# Substitutions in an antibody Fv designed against ThiS

Target, the sulfur carrier protein ThiS: MKILVNGAETAIPEAATIAHVLDLLEFKGRFAVEINGEIIARSQYAHHHLAADDRVEVVRAIGGG

Starting Fv (heavy chain H:, light chain L:, each numbered sequentially): VH: EVQLVESGGGLVQPGGSLRLSCAASGFTSSYWGINWVRQAPGKGLEWVGEIFVVGDDETTHYAESVKGRFTISRDDSKNSLYLQMNSLKTEDTAVYYCARDVFTFMSRPNQILENYPWGQGTTVTVSS VL: DIVMTQTPLSLSVTPGQPASISCKSSQSLLKSDGRTLLNWVLQKPGQSPQRLIYEVSNRFSGVPDRFSGSGSGTDFTLKISRVEAEDVGVYYCMQDDDDITFGQGTKLEIK

Predicted complex (target, then binder):
């Protein structure tokens, strides 16, 4: 199925979780995940199944200090 | 409008403990991060650690030089963060700053990122 | 740990003249998502550090356009096109990975 990750179309397995997508795309470091504009808690990444056409934004922390 | 204020610095003997505070105002995001950075007298900047919060989940991460001795915690009712410093050494003598993370979105190009100021710093002196 | 090395460690500039500061990292700062998390920070005399540049070349709000950043991989540069008196201070590059690492700083003075 297809989703949007950071605005780019991404093909993923059916019923893939957020954790699966983050691992597949090798996202590391300090970030938050928004699904369709809503923040998802890190504790839910392994349990949140994505649906076709979901908009996923991996919001990265930068410029700390 | 976002302001960070450090406090709790002072003079302490080696082996002692001290708790610093970072009071935060003007932000209400459901995800945020605060870093502690220190500067020894006449030296450069050194990162100490971070608390990073997403919803009700939090993680902490520390520089190797302080791991096991320093702990970052929060008190949401006071919009405050704490740096608990135990087993202090003379090399921990520094001004301690807190600084807020800034966040970027790849799908939203050309946003000008808000420049959250660092705190003003609080001085810790560890000496006999 | 990633080591950040700045050159020069100090420079003295006539007002109105350009300045250039080099920062080199011990390993590439390019991340798998295509971002390069290299930032620049300024500490003016007697003040807290303030942010200048994020992700190599992007100015934070309120930062004058005479400041510009460039570079890739392991080699980065901060340029000030026309140095002004308020630009004095210590400039730090920093990388932003799981840990944060600063360069040693470059002290800018007016002569």
């Amino acid at each position: 199925m297809k989703i949007l990750v950071n605005g780019a179309e991404t093909a993923i397995p059916e019923a893939a979780t957020i954790a699966h997508v983050l691992d597949l795309l090798e996202f590391k470091g300090r970030f938050a995940v928004e699904i369709n504009g809503e923040i998802i808690a890190r504790s839910q990444y392994a349990h949140h199944h994505l649906a076709a056409d979901d908009r996923v934004e991996v919001v990265r922390a930068i410029g700390g200090g | 409008e976002v302001q960070l204020v450090e406090s709790g610095g002072g003079l302490v003997q080696p082996g002692g403990s001290l708790r610093l505070s970072c009071a935060a105002s003007g932000f209400t995001s459901s995800y945020w991060g605060i870093n502690w950075v220190r500067q020894a007298p006449g030296k450069g900047l050194e990162w100490v650690g971070e608390i990073f919060v997403v919803g009700d989940d939090e993680t902490t991460h520390y520089a190797e030089s302080v791991k096991g001795r320093f702990t970052i915690s929060r008190d949401d009712s006071k919009n405050s963060l704490y740096l608990q410093m135990n087993s202090l050494k003379t090399e921990d003598t520094a001004v301690y700053y807190c600084a807020r993370d800034v966040f970027t979105f790849m799908s939203r190009p050309n946003q000008i990122l808000e420049n959250y100021p660092w705190g003003q710093g609080t001085t810790v002196t560890v000496s006999s | 740990d990633i080591v950040m090395t700045q050159t020069p460690l100090s420079l003295s500039v006539t007002p109105g003249q350009p300045a250039s500061i080099s920062c080199k990292s011990s390993q590439s700062l390019l991340k798998s998502d295509g971002r390069t998390l290299l930032n620049w920070v300024l500490q003016k005399p007697g003040q807290s550090p303030q942010r200048l540049i994020y992700e190599v070349s992007n100015r934070f709000s309120g930062v004058p356009d005479r400041f510009s950043g460039s570079g890739s991989g392991t080699d980065f540069t901060l340029k000030i096109s026309r140095v002004e008196a308020e630009d004095v201070g210590v400039y730090y590059c920093m990388q932003d990975d799981d840990d944060i690492t600063f360069g040693q700083g470059t002290k800018l003075e007016i002569k």

Binding was never measured, and every structure and outcome described here is a computed prediction.

## Round 1: H:E50W/H:V102G

H:E50W/H:V102G was predicted to be helpful, and the pair was carried forward in the incumbent. In CDR-H2, H:E50 had formed a salt bridge with target R30. Tryptophan gave up that charge pairing but stayed against the arginine, a side chain that stacks well on aromatic rings. In CDR-H3, glycine kept valine's main-chain hydrogen bond to target I62. Nearby, H:M106 moved from target N6 and E57 to F27 and V58, forming a backbone hydrogen bond with the latter. Neither substitution could be credited alone.

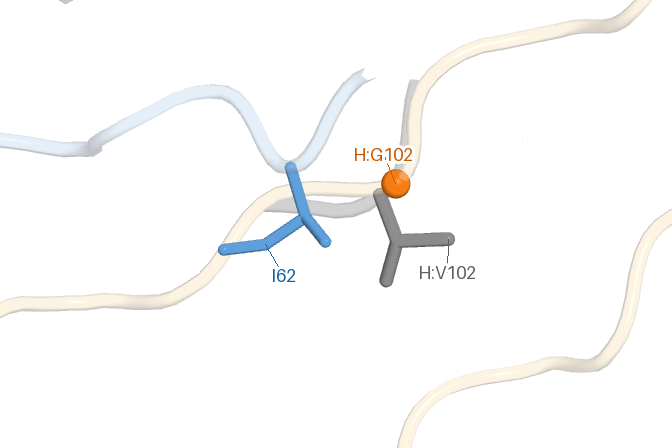
H:V102G beside target I62, with the old side chain in gray, the new one in orange and the target in blue. Each close-up shows one of several predicted models, with close polar atoms joined by dashes; the text goes by what most predictions agree on, which may be fewer bonds.

## Round 2: H:W50E/H:D56P

The CDR-H2 pair H:W50E/H:D56P gave a predicted loss and was dropped. Glutamate restored the salt bridge to target R30 at the expense of tryptophan's packing. Proline settled against target A41, where H:D56 had only grazed A41 and S43. An aromatic face may have suited R30 better than a charge, although proline could also have constrained the loop unfavorably.

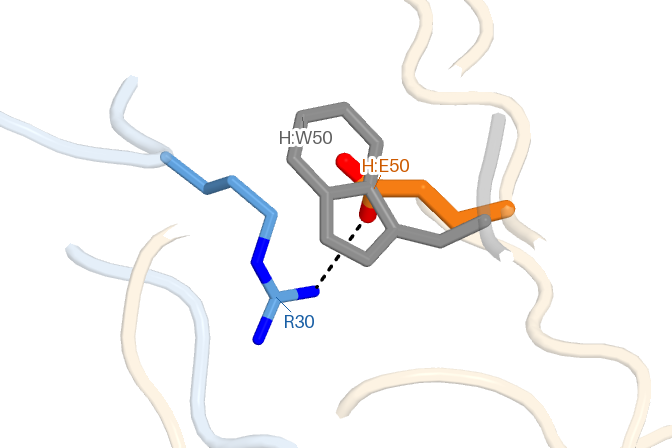
H:W50E next to target R30.

## Round 3: H:D101T/L:D96Y

H:D101T/L:D96Y was predicted to be harmful, so the incumbent stood. Both aspartates, in CDR-H3 and CDR-L3 respectively, had formed salt bridges with target R30, and L:D96 had also hydrogen-bonded to the backbone of target G63. Threonine retained contact with target A61 and tyrosine lay against I62 and G63, but those polar interactions disappeared. Removing the negative charge around R30 was a plausible cause, with the share of each substitution unknown.

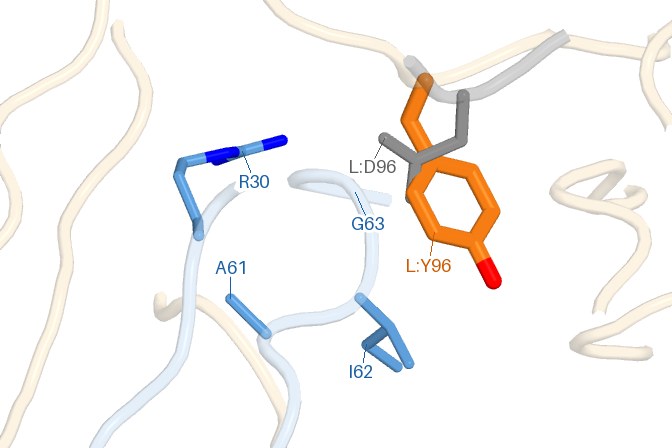
L:D96Y among target R30, A61, I62 and G63.

## Round 4: H:Y31N/L:D96I

A large predicted loss followed H:Y31N/L:D96I, and the pair was discarded. The variant could not be placed reliably on the target, leaving no new contacts to interpret. In the incumbent, H:Y31 of CDR-H1 had covered a hydrophobic patch made of target A32, I39 and V59, for which asparagine was probably too small and polar. Isoleucine could reproduce neither the salt bridge from L:D96 to target R30 nor its side-chain hydrogen bond to G63. Two separate anchors may thus have been weakened together.

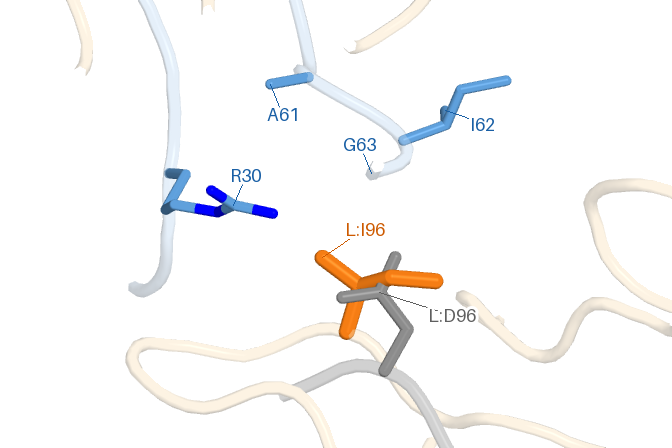
L:D96I shown with target R30, A61, I62 and G63.

## Round 5: H:N35Q

H:N35Q was predicted to be harmless but brought no advantage, and it was not kept. The CDR-H1 asparagine had only brushed target R30 and the terminal glycines G63 to G65, and the longer amide remained marginal to R30 and G64. Framework residue H:W118 gained a hydrogen bond to the target G64 backbone while H:L113 lost contact with target I62, changes that may have offset each other.

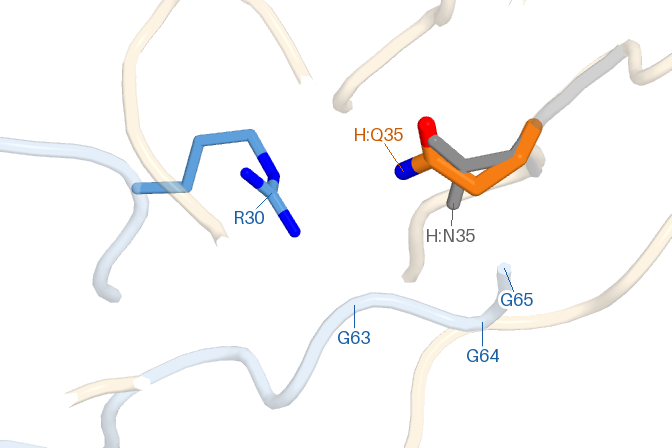
H:N35Q near target R30, G63, G64 and G65.

## Round 6: H:N35L/L:N39W

H:N35L/L:N39W produced a predicted loss and was set aside. Both asparagines had sat at the edge of contact with the target's tail. Leucine now met target G64, and the CDR-L1 tryptophan lay along I62, G63 and G64. These added contacts did not explain the loss. One possibility was that hydrophobic replacements fitted poorly at sites near the junction of the two variable domains.

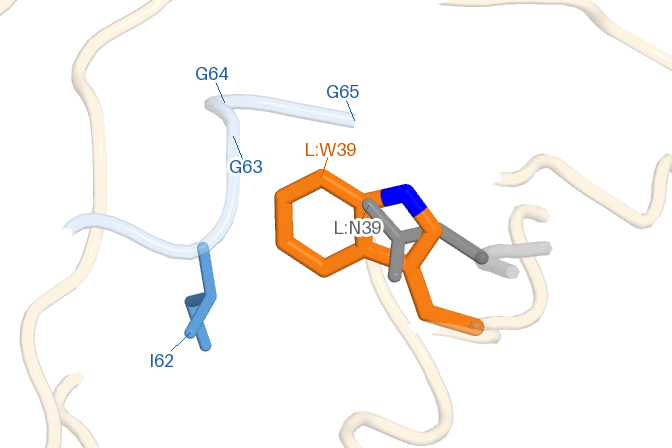
L:N39W alongside target I62, G63, G64 and G65.

## Round 7: H:F103Y

The single substitution H:F103Y was predicted to be harmful, and phenylalanine stayed. Either ring at this CDR-H3 position rested on target V59 and A61, so the contacts showed no difference. Because tyrosine adds only a hydroxyl, the likeliest inference was that this nonpolar site poorly accommodated a polar group that had shed water without finding a partner.

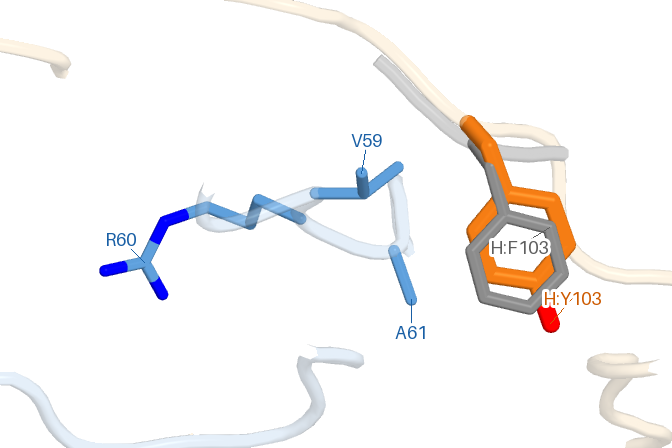
H:F103Y with target V59, R60 and A61.

## Round 8: L:N39Y

L:N39Y left the prediction essentially unchanged and was not adopted. Where asparagine had scarcely reached target I62 and G63, tyrosine pressed against both and hydrogen-bonded to the G63 backbone. L:D98 also gained a salt bridge to target R30, and L:F60 and L:M94 made new contacts with the tail. There was evidently room for an aromatic ring, but the richer contacts brought no predicted benefit.

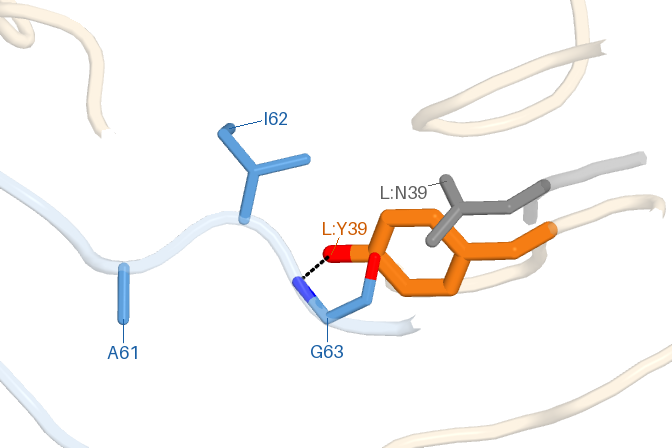
L:N39Y beside target A61, I62 and G63.

## Round 9: H:S30F/H:D101E

H:S30F/H:D101E was predicted to be neutral, leaving the incumbent in place. Phenylalanine in CDR-H1 reached target I39 and A41, whereas serine had only skimmed I39. Glutamate preserved the salt bridge to target R30 and exchanged aspartate's contacts with A61 and I62 for a hydrogen bond to the G64 backbone. L:D96 likewise shifted its hydrogen bond from target G63 to G64. The glycine tail seemed able to adopt alternative arrangements of similar value.

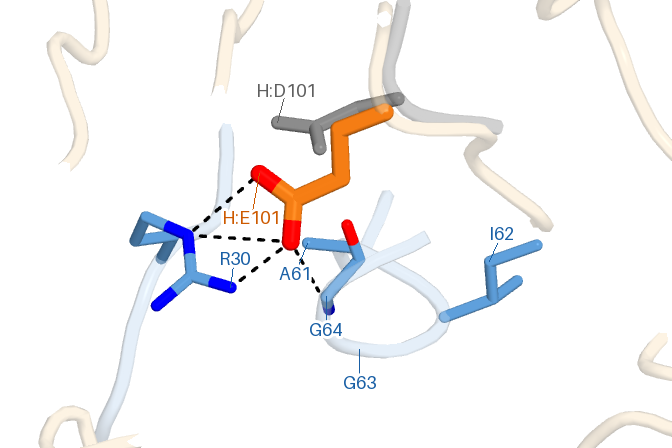
H:D101E amid target R30, A61, I62, G63 and G64.

## Round 10: H:F105R

H:F105R delivered a predicted gain and entered the incumbent. The CDR-H3 phenylalanine had lain against target E34 and V59, offering nothing to balance the glutamate's charge. Arginine formed a salt bridge with E34 while keeping contact with V59 and adding E57. Its long aliphatic stem and charged tip appeared to suit this strand surface, where acidic residues flanked a hydrophobic one. The neighboring H:M106 returned from target F27 and V58 to N6 and E57. With no other substitution present, the gain belonged to the arginine.

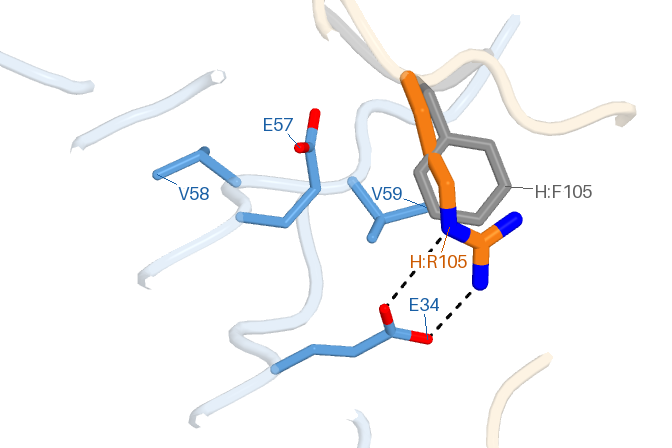
H:F105R facing target E34, E57, V58 and V59.

## Round 11: L:S32N

L:S32N was predicted to be harmless, with no gain, and serine was retained. Both residues at this CDR-L1 position touched target E26 and hydrogen-bonded to its backbone. Elsewhere, H:F103 picked up contact with target R60. Either small polar side chain apparently served as the hydrogen-bond donor.

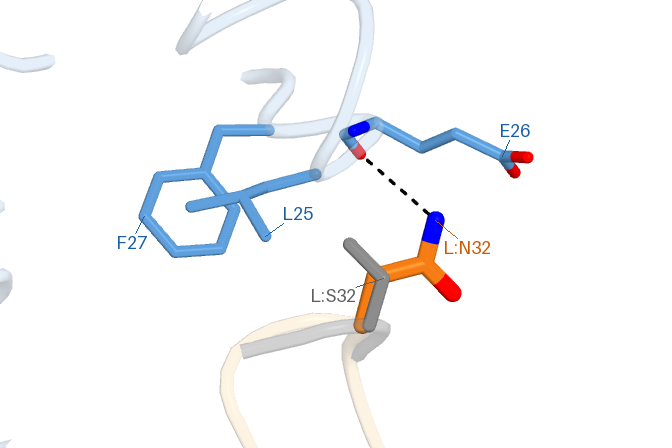
L:S32N near target L25, E26 and F27.

## Round 12: H:G102Q/H:M106K

Neither a predicted gain nor a loss came from H:G102Q/H:M106K, and the incumbent remained. Glutamine kept the main-chain hydrogen bond to target I62 and added some packing there. Lysine, like methionine, touched target N6 and bonded to E57 through its own backbone. Since the hydrogen bonds at both positions used the binder's main chain, these side chains may have mattered little.

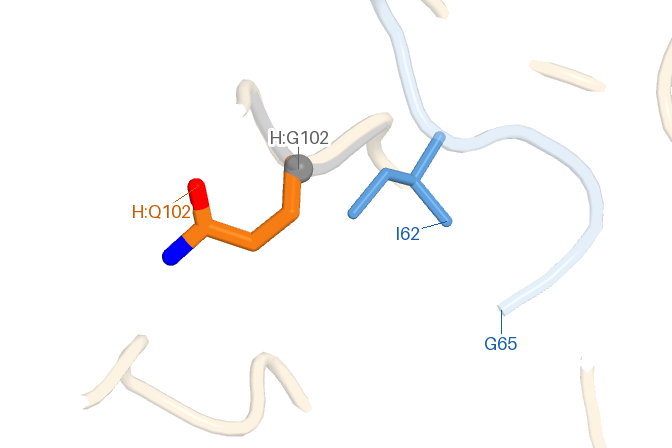
H:G102Q with target I62 and G65.

## Round 13: H:W50E/H:G102D

H:W50E/H:G102D was predicted to be harmful and was rejected. Glutamate kept contact with target R30 and added a salt bridge, while aspartate preserved the backbone bond to target I62. Farther away, the main chains of H:M106 and H:S107 lost their hydrogen bonds to target E57, and L:R35 lost its bond to V58. The cost could have come from removing tryptophan, from placing another acid beside H:D101, or from both.

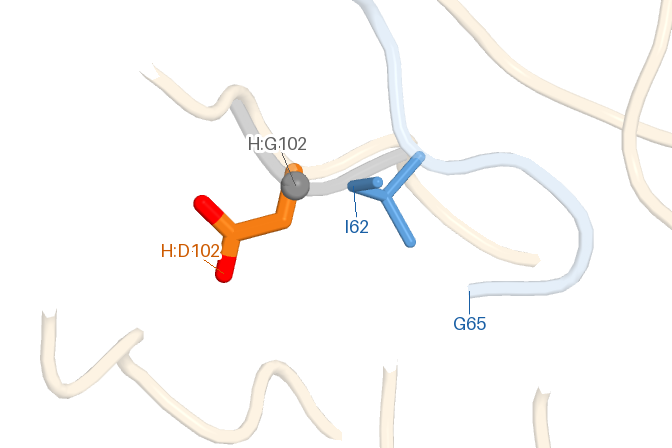
H:G102D with target I62 and G65.

## Round 14: H:D101W/L:R35T

The prediction for H:D101W/L:R35T was about level with the incumbent, which was kept. Tryptophan gave up the salt bridge to target R30 but spread across R30, A61, I62 and G63. In CDR-L1, threonine largely withdrew from target R60, removing a close approach of two positive charges along with a hydrogen bond to the V58 backbone. The H:D101 salt bridge was therefore dispensable in this combination, perhaps because aromatic packing or reduced repulsion compensated.

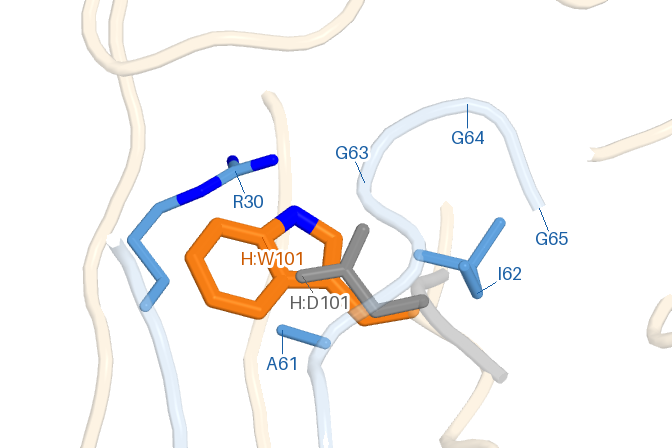
H:D101W among target R30, A61, I62, G63, G64 and G65.

## Round 15: H:G102I/L:D96E

H:G102I/L:D96E registered a predicted loss and went no further. Isoleucine maintained the backbone bond to target I62. Glutamate kept both the R30 salt bridge and the G63 hydrogen bond, and also touched I62, so local contacts offered no clear explanation. Elsewhere, H:F52 left target A61, and hydrogen bonds from H:M106 and L:R35 disappeared. A branched residue in CDR-H3 or a longer acid in CDR-L3 may have displaced the surrounding loops.

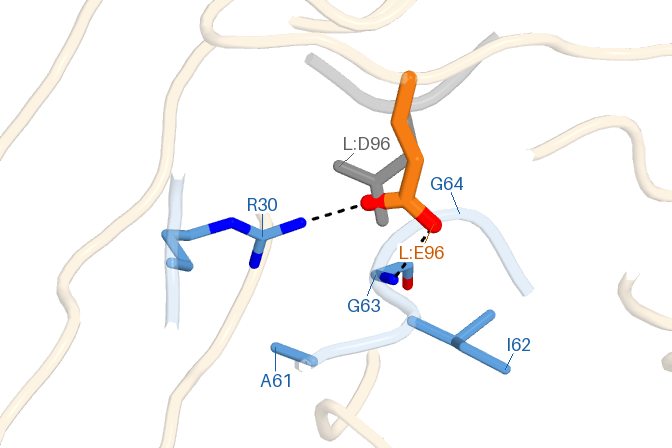
L:D96E beside target R30, A61, I62, G63 and G64.

## Round 16: H:V54I/H:G55L

H:V54I/H:G55L was predicted to be helpful, and both CDR-H2 substitutions joined the incumbent. Isoleucine kept valine's contact with target A32 and extended to R42. Glycine had made no consistent contact, whereas leucine covered target I39 and A41. The gain came despite the loss of backbone hydrogen bonds from H:M106 and H:S107 to target E57. Fuller burial of the hydrophobic patch beside H:Y31 was a reasonable explanation, though the two contributions were not separated.

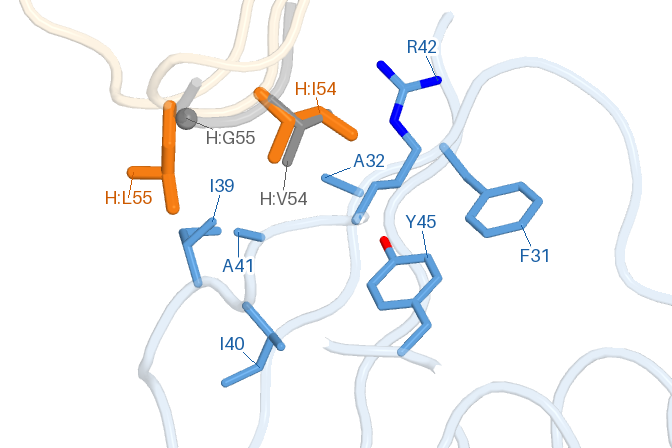
H:V54I/H:G55L with target F31, A32, I39, I40, A41, R42 and Y45.

## Round 17: H:W50E/L:L37F

H:W50E/L:L37F resulted in a predicted loss, and the incumbent was unchanged. Glutamate again touched target R30 and formed a salt bridge with it, while phenylalanine in CDR-L1 lay against target R60 as leucine had. Contacts were gained elsewhere, so they did not account for the result. Removal of H:W50 was shared with rounds 2 and 13, which pointed toward a preference for tryptophan without isolating it.

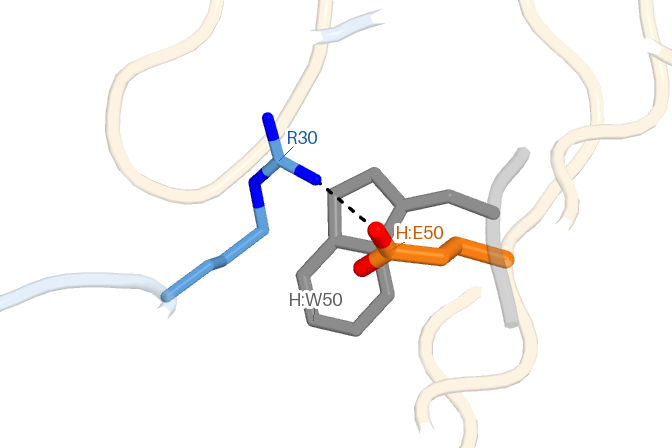
H:W50E shown against target R30.

## The final design

The best design was the incumbent from round 16, carrying H:E50W/H:V54I/H:G55L/H:V102G/H:F105R. It represented a large predicted gain over the start, and its interface was modelled with confidence.

Final sequence: VH: EVQLVESGGGLVQPGGSLRLSCAASGFTSSYWGINWVRQAPGKGLEWVGWIFVILDDETTHYAESVKGRFTISRDDSKNSLYLQMNSLKTEDTAVYYCARDGFTRMSRPNQILENYPWGQGTTVTVSS VL: DIVMTQTPLSLSVTPGQPASISCKSSQSLLKSDGRTLLNWVLQKPGQSPQRLIYEVSNRFSGVPDRFSGSGSGTDFTLKISRVEAEDVGVYYCMQDDDDITFGQGTKLEIK

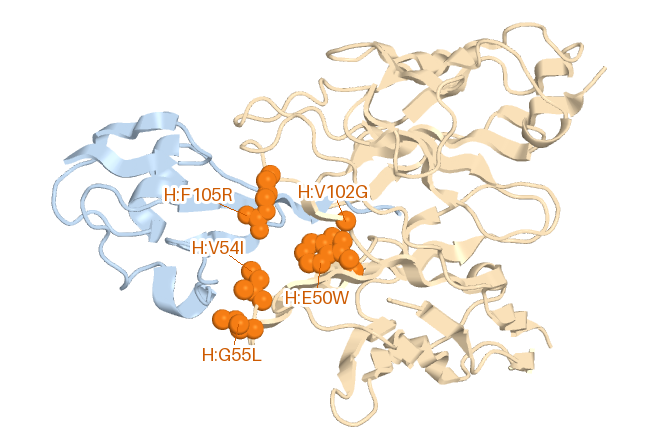
The whole final complex, with the target in pale blue, the binder in pale orange and side chains that differ from the start as orange spheres.

## What ThiS wants from a binder

The predictions favored a CDR-H3 running along the target's last strand, with H:G102 and H:T104 bonded main chain to main chain with target I62 and R60. The clearest side-chain preferences were in this loop: phenylalanine over tyrosine at H:103, against target V59 and A61, and arginine over phenylalanine at H:105, beside target E34 and E57.

They also favored hydrophobic coverage of target A32, I39 and A41, supplied by H:Y31, H:I54 and H:L55. Target R30 was held between aromatic rings, H:W50 and H:F52, and acids, H:D101 and L:D96, although H:101 tolerated glutamate or tryptophan in the combinations tried. H:D57 and L:D33 paired with target R42 and R60 but were never varied.

The predictions argued against glutamate at H:50 and against replacing L:D96, especially together with H:Y31, though this evidence came entirely from paired substitutions. Extra contacts with the target's glycine tail repeatedly failed to yield a predicted gain. Matching charge and hydrophobic surface on the folded body of ThiS appeared to be the more productive route.